# Minibinder variants against a Bronvirus DUF3077 protein

The binder covers a surface of the Bronvirus DUF3077 domain-containing protein made up of a largely hydrophobic helical face with acidic residues along one side, an exposed β-strand edge, and a loop near the N terminus. It is a 65-residue minibinder with three helices and a C-terminal strand. All structures and binding effects described here are computed, and none of these binders has been made or tested.

Target sequence: MATTPKIESLPITIDNNPETETVTLTIPFEAALLVREAIIGLATELVSDNTFHENEKLSLVSSTAAINLGTLYHAMGKAGIQ

Starting binder sequence: MFRTLKENFQELEKYPELKERKVKRLAKRLKKKFKGFTEKQIEQIIRALFKALKLSGRGVTLLPN

The predicted pose of the binder on its target:
Amino acid sequence: MATTPKIESLPITIDNNPETETVTLTIPFEAALLVREAIIGLATELVSDNTFHENEKLSLVSSTAAINLGTLYHAMGKAGIQ
Amino acid sequence: MFRTLKENFQELEKYPELKERKVKRLAKRLKKKFKGFTEKQIEQIIRALFKALKLSGRGVTLLPN
């Protein structure tokens, strides 16, 4: 377990696989629960942020992102991260 | 007609002050639910999520430690 005592960093790694266009995030399970809640919290921010609503291009982007994040949130729950 | 999560989060990178405001606001809300994490740790988790979503073209895989 690698930690950074100055900033209380978590053991989180990110692997980018450009051939499959997938990203793997390796994190402790308790942090995965937090990630799942962050996903739905972010989706809520994208829908409710007035800055995005006043720009039609950004509003469409935000709505699409919110839908995709909600799908990921539910898939994580079905996979046991809840 | 539909953007991927990658394209959406790459567009957000063009607005760094907005991104940071979202990170900090979300971290404060999550701190109330996840008392075992400091606010700074939660911010790091949120930034790691943003990086993963920005890079992902098809999806994000989460692996337990």

Substitutions always refer to the binder. Each mutant is built from and compared with the working design, the best sequence up to that point.

## 1. p.Arg58Lys

Arg58, in the loop before the binder's strand, holds target Glu21 through a backbone hydrogen bond and a salt bridge. With lysine, predicted binding is about the same, and the starting sequence remains the working design. Lys58 keeps the backbone bond and still touches Glu21 but loses the salt bridge, which suggests that this charge pair adds little.

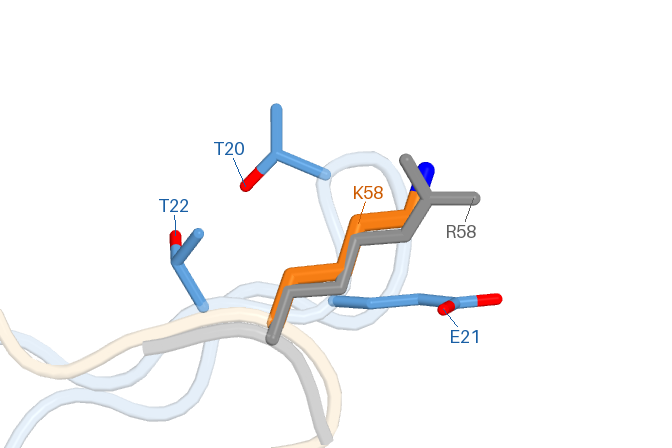
p.Arg58Lys beside target Thr20, Glu21 and Thr22, with the old side chain gray, the new one orange and target residues blue. Here and below, any dashes link polar atoms that lie close in one sampled model; some don't hold up in repeat predictions, and the text doesn't count them.

## 2. p.Arg29Ser

Arg29 in binder helix 2 forms a salt bridge with target Glu45. Serine leaves predicted binding essentially unchanged and is not kept. Ser29 has no steady target contact, but binder Arg25 also pairs with Glu45 and may make Arg29 dispensable.

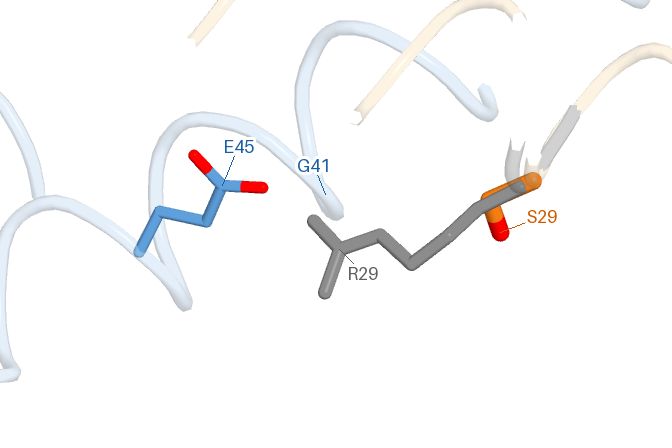
p.Arg29Ser with target Gly41 and Glu45.

## 3. p.Leu53Phe

Leu53 in binder helix 3 rests against target Leu69. Predicted binding is stronger with phenylalanine, which joins the working design. The ring keeps the Leu69 contact and also reaches target Leu72, probably filling hydrophobic space that leucine leaves open.

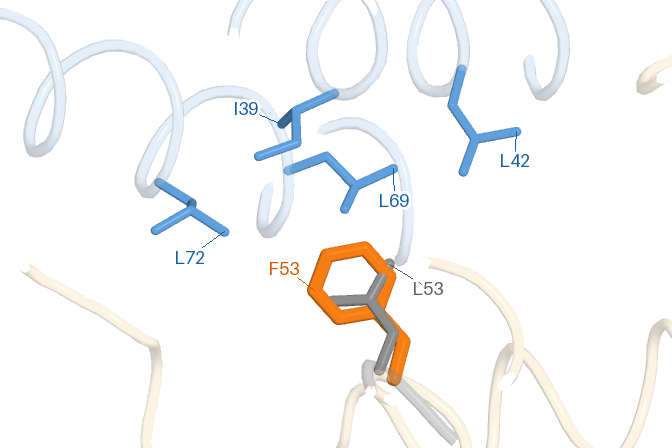
p.Leu53Phe among target Ile39, Leu42, Leu69 and Leu72.

## 4. p.Phe37Gly

Phe37, in the loop between binder helices 2 and 3, lies against target Leu10, Glu30, Ala31 and Leu34. Glycine weakens predicted binding, so Phe37 stays. Gly37 makes no lasting contact, and binder Gln41 and Ile42 lose touch with target Leu10 and Leu34, respectively. The ring likely anchors this corner of the interface, and glycine's flexibility may add to the loss.

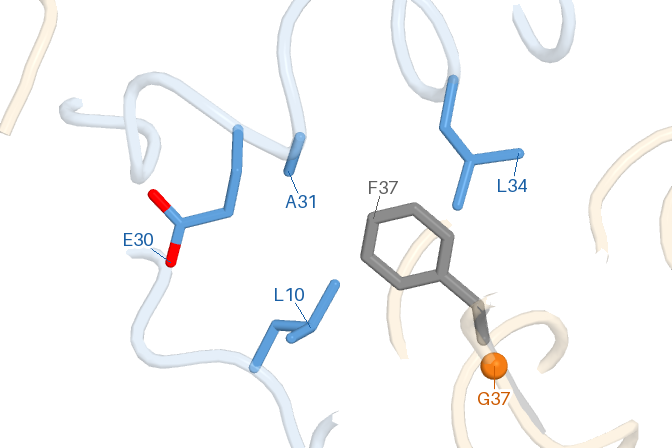
p.Phe37Gly with target Leu10, Glu30, Ala31 and Leu34.

## 5. p.Ala52Lys

Ala52 in binder helix 3 only grazes target Ile14 and Val23. Predicted binding is much weaker with lysine, and the mutant is dropped. Lys52 finds no steady partner, while binder Gln41 and Gln44 lose contacts with the target's N-terminal loop. A long, charged side chain probably fits poorly in this small, nonpolar space.

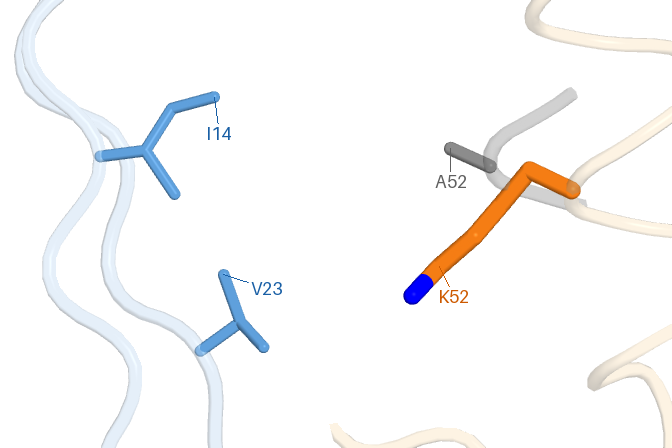
p.Ala52Lys beside target Ile14 and Val23.

## 6. p.Glu11Asp

Glu11 in binder helix 1 touches target Val61. Shortening it to aspartate makes no clear difference to predicted binding, and glutamate is retained. Asp11 keeps the charge but merely brushes target Leu58, so the Val61 contact appears to matter little.

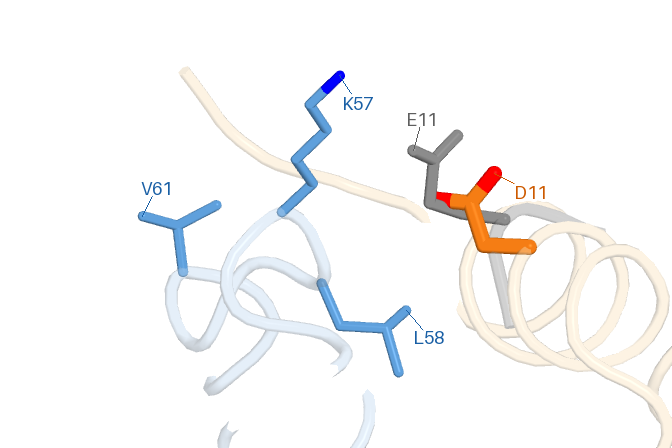
p.Glu11Asp near target Lys57, Leu58 and Val61.

## 7. p.Leu12Ile, p.Arg58Lys and p.Leu62Ile

Leu12 in binder helix 1 touches target Leu46, loop residue Arg58 pairs with target Glu21, and Leu62 in the binder's strand meets target Leu25. Together the substitutions give stronger predicted binding, and all three are carried forward.

Ile12 still touches Leu46, and Lys58 has a backbone hydrogen bond to Glu21 but no salt bridge. Ile62 contacts target Leu25, Ile27, Val35, Ile39, Leu72 and Met76, and binder Asn65 gains a backbone bond to target Phe29. Because β-branched residues suit strands and its contacts expand most, Ile62 is a plausible contributor, although no mutant isolates it.

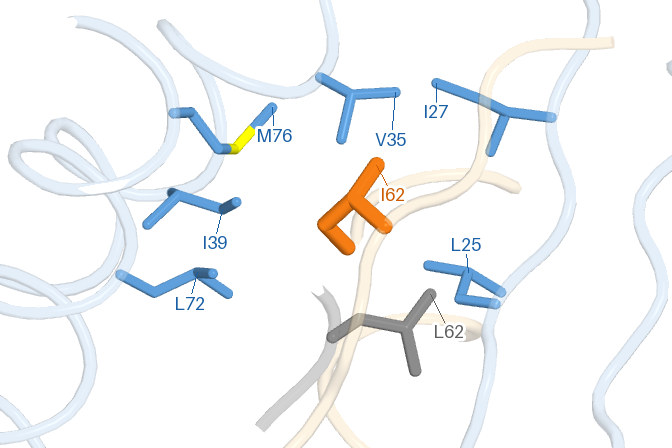
p.Leu62Ile, with the old binder overlaid on the new pose, among target Leu25, Ile27, Val35, Ile39, Leu72 and Met76.

## 8. p.Leu49Tyr

Leu49 in binder helix 3 sits against target Ala38 and Ile39. Tyrosine makes predicted binding far weaker, so leucine stays. Tyr49 touches target Val35 and Ile39 but not Ala38. Its ring is probably too bulky here, and burying a hydroxyl among nonpolar groups is generally costly.

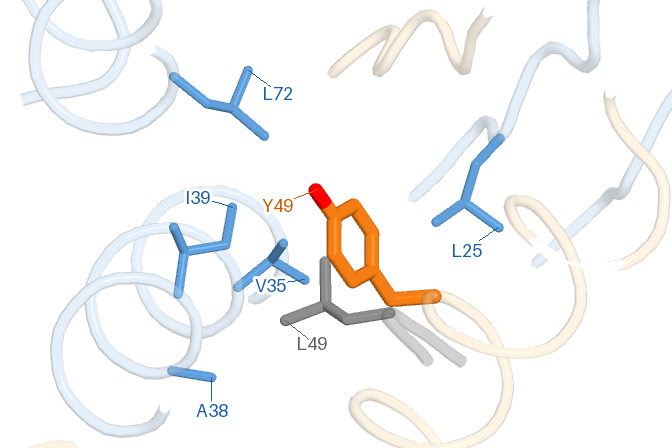
p.Leu49Tyr among target Leu25, Val35, Ala38, Ile39 and Leu72.

## 9. p.Thr61Leu

Thr61 in the binder's strand makes backbone hydrogen bonds with target Val23 and Leu25. Predicted binding holds level with leucine, which is not adopted. Leu61 preserves those bonds and adds contact with target Thr24, suggesting that the main chain does most of the work at this position.

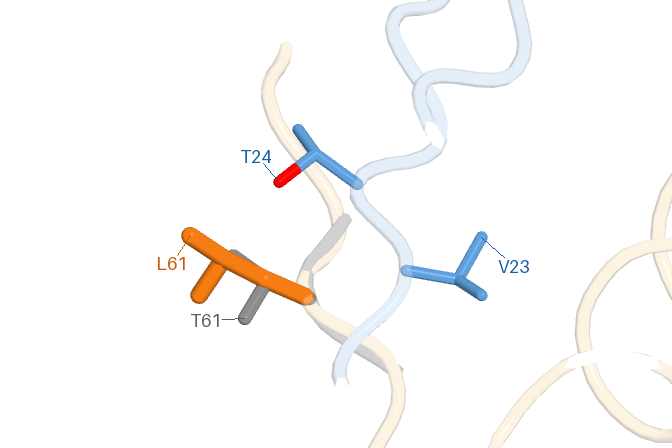
p.Thr61Leu beside target Val23 and Thr24.

## 10. p.Leu63Ser

Further along the binder's strand, Leu63 touches target Thr24 and bonds through its backbone to target Leu25 and Ile27. Serine has little effect on predicted binding, and the working design stands. Ser63 gives up the Thr24 contact but keeps the strand pairing, which again seems to matter more than the side chain.

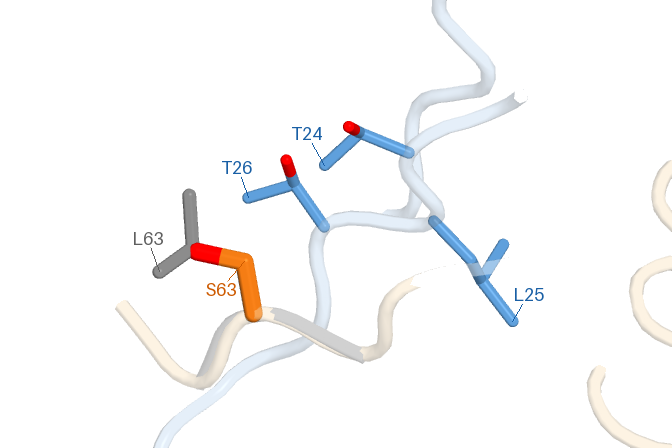
p.Leu63Ser with target Thr24, Leu25 and Thr26.

## 11. p.Lys22Ile, p.Gln44Lys and p.Gly59Ser

Lys22 in binder helix 2 forms a salt bridge with target Asp49 and a hydrogen bond to the backbone of target Glu45. Gln44 in helix 3 lies along target Ser9, Leu10 and Ile12, bonding to the Leu10 backbone, and strand residue Gly59 pairs with target Val23. The combination leaves predicted binding about where it was and is not kept.

Ile22 trades the polar bonds for nonpolar contact with target Glu45 and Phe52, Lys44 only skims target Glu8, and Ser59 retains the backbone pairing. Binder helix 1 also gains contacts, so gains and losses may cancel.

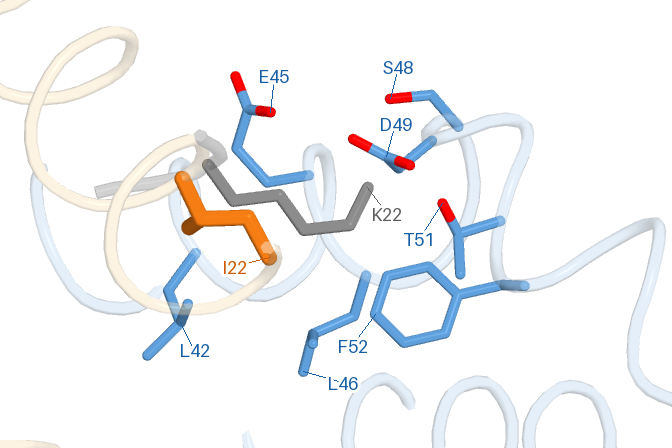
p.Lys22Ile with nearby target residues including Glu45, Leu46, Asp49 and Phe52.

## 12. p.Asn8Asp

Asn8 in binder helix 1 contacts target Val61 and Thr64. No appreciable change in predicted binding follows, and asparagine remains. Asp8 keeps only the Val61 contact, while binder Leu5 and Phe9 adjust against the target's helices. The position seems to tolerate a charged side chain of similar size.

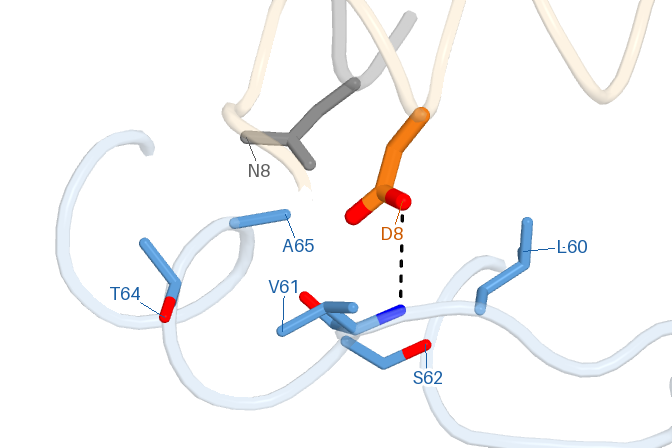
p.Asn8Asp with target Leu60, Val61, Ser62, Thr64 and Ala65.

## 13. p.Phe9Tyr, p.Gln44Arg and p.Thr61Ile

Phe9 in binder helix 1 leans on target Ala65 and Leu69. Binder Gln44 contacts target Ser9, Leu10 and Ile12, and binder Thr61 pairs with the target's strand. This mutant has weaker predicted binding and is set aside.

Tyr9 makes only glancing contact with target Leu42, Leu46 and Leu69. Arg44 holds on to Leu10 alone, while Ile61 keeps the pairing and adds target Thr24. Since other substitutions at positions 44 and 61 appear tolerated, a hydroxyl in the nonpolar surroundings of position 9 is a reasonable suspect, but the effects cannot be separated.

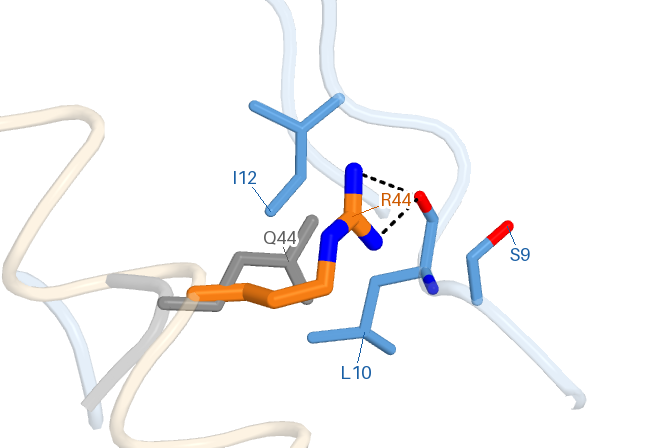
p.Gln44Arg beside target Ser9, Leu10 and Ile12.

## 14. p.Gly59Ser

Gly59 opens the binder's strand with a backbone hydrogen bond to target Val23. With serine alone, predicted binding is comparable, so glycine stays. Ser59 adds hydrogen bonds to target Thr22 and the Glu21 backbone, but binder Gly57 loses its own bond to Glu21, perhaps offsetting the gain.

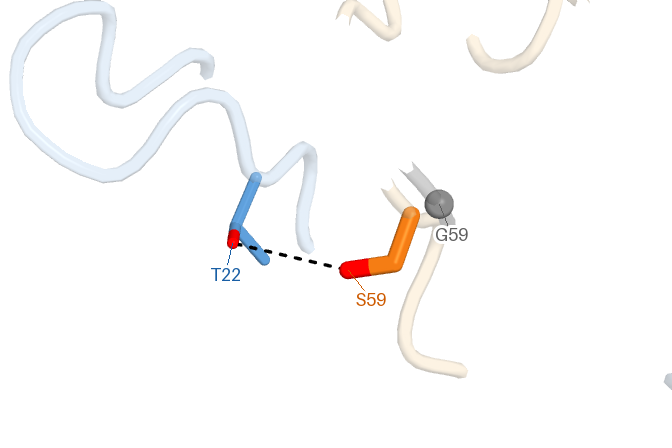
p.Gly59Ser next to target Thr22.

## 15. p.Lys58Thr

Binder loop residue Lys58 touches target Glu21 and bonds to its backbone. Threonine neither strengthens nor weakens predicted binding noticeably and is not retained. Thr58 leaves Glu21 and contacts target Asn68. The similar results for arginine, lysine and threonine suggest a permissive position.

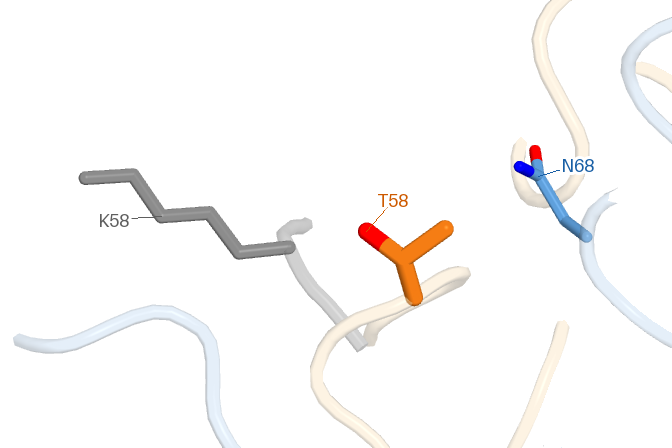
p.Lys58Thr near target Asn68, with the old binder superposed on the new pose.

## 16. p.Ile42Thr, p.Lys51Tyr and p.Ala52Leu

All three positions lie in binder helix 3: Ile42 touches target Leu34, Lys51 touches target Ile14, and Ala52 just reaches target Ile14 and Val23. Predicted binding becomes much weaker, and none of the substitutions is kept.

Thr42 still meets Leu34, Tyr51 contacts target Thr3, Thr4, Pro5 and Ile14 with a hydrogen bond to the Thr3 backbone, and Leu52 presses against target Val23 and Leu25. These added contacts do not explain the loss. Crowding at position 52 would agree with p.Ala52Lys, though either accompanying substitution could contribute.

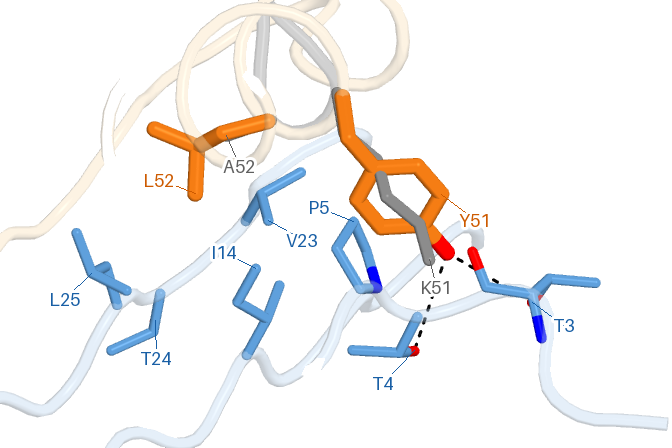
p.Lys51Tyr and p.Ala52Leu with target Thr3 to Pro5, Ile14, and Val23 to Leu25.

## 17. p.Ile12Thr, p.Lys22Asn and p.Gln41Arg

Binder Ile12 touches target Leu46, and binder Lys22 engages target Glu45 and Asp49. Gln41 in helix 3 contacts target Glu8 and Leu10, bonding to the Glu8 backbone. The result is weaker predicted binding, so the working design is unchanged.

Thr12 shifts to target Leu60, Asn22 touches Leu46 and replaces the Asp49 salt bridge with a hydrogen bond, and Arg41 contacts target Glu8 and Ile12 while bonding to the Leu10 backbone. Reduced hydrophobicity at position 12 may matter, but no single substitution can be blamed.

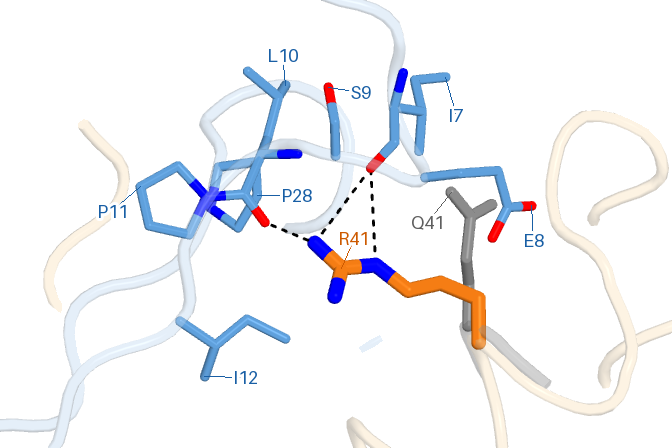
p.Gln41Arg with target Ile7 to Ile12 and Pro28.

## 18. p.Val60Ile

Val60 in the binder's strand makes only faint contact with target Val23, Leu25 and Leu72. Isoleucine strengthens predicted binding and enters the working design. Ile60 settles against Val23 and Leu72, although binder Ile62 loses contact with target Val35 and Ile39. The extra carbon probably closes a small gap while preserving the β-branching that suits a strand.

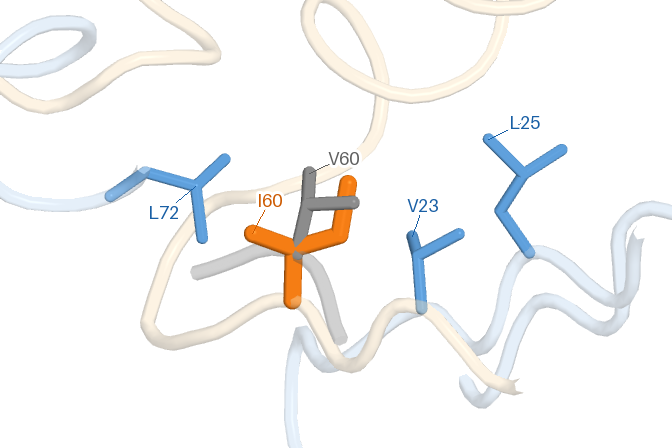
p.Val60Ile among target Val23, Leu25 and Leu72.

## The resulting design

The best design overall carries p.Leu12Ile, p.Leu53Phe, p.Arg58Lys, p.Val60Ile and p.Leu62Ile. Its predicted binding is much stronger than that of the starting binder, and its interface is modelled with confidence.

Final binder sequence: MFRTLKENFQEIEKYPELKERKVKRLAKRLKKKFKGFTEKQIEQIIRALFKAFKLSGKGITILPN

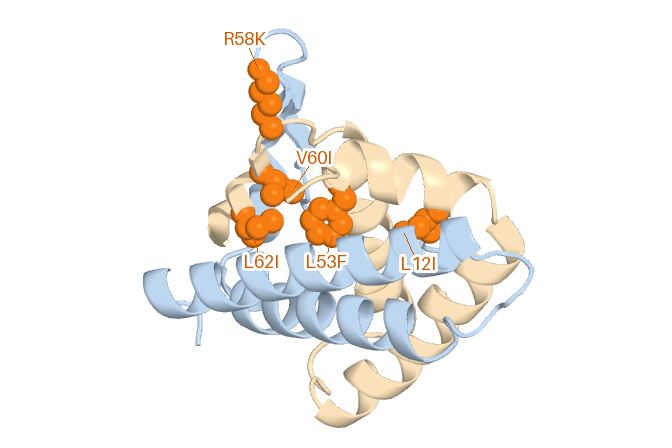
The whole final complex, with the target pale blue, the binder pale orange and side chains that differ from the start as orange spheres.

## What this target wants from a binder

The predictions favor closely fitted hydrophobic side chains against the target's helices. Binder Phe37 covers the patch around target Leu10 and Leu34, binder Leu49 suits target Ala38 and Ile39, and binder Phe53 spans target Leu69 and Leu72. Nonpolar residues also seem preferable at binder positions 9 and 12, though that evidence comes only from combined substitutions.

They also favor a binder strand paired with the target's backbone from Glu21 to Phe29. Isoleucine at binder position 60, and probably at 62, fills the nonpolar space between the target's strand and helices. Binder positions 59, 61 and 63 appear to work mainly through their backbones, and positions 8, 11, 29 and 58 tolerate the alternatives tried.

The changes to avoid, according to the predictions, are removing the ring at binder position 37, putting tyrosine at 49, and replacing the small Ala52 with a long, charged side chain or possibly any bulky one. Extra bulk is favored where it appears to fill a nonpolar gap, and added contacts alone do not ensure stronger predicted binding.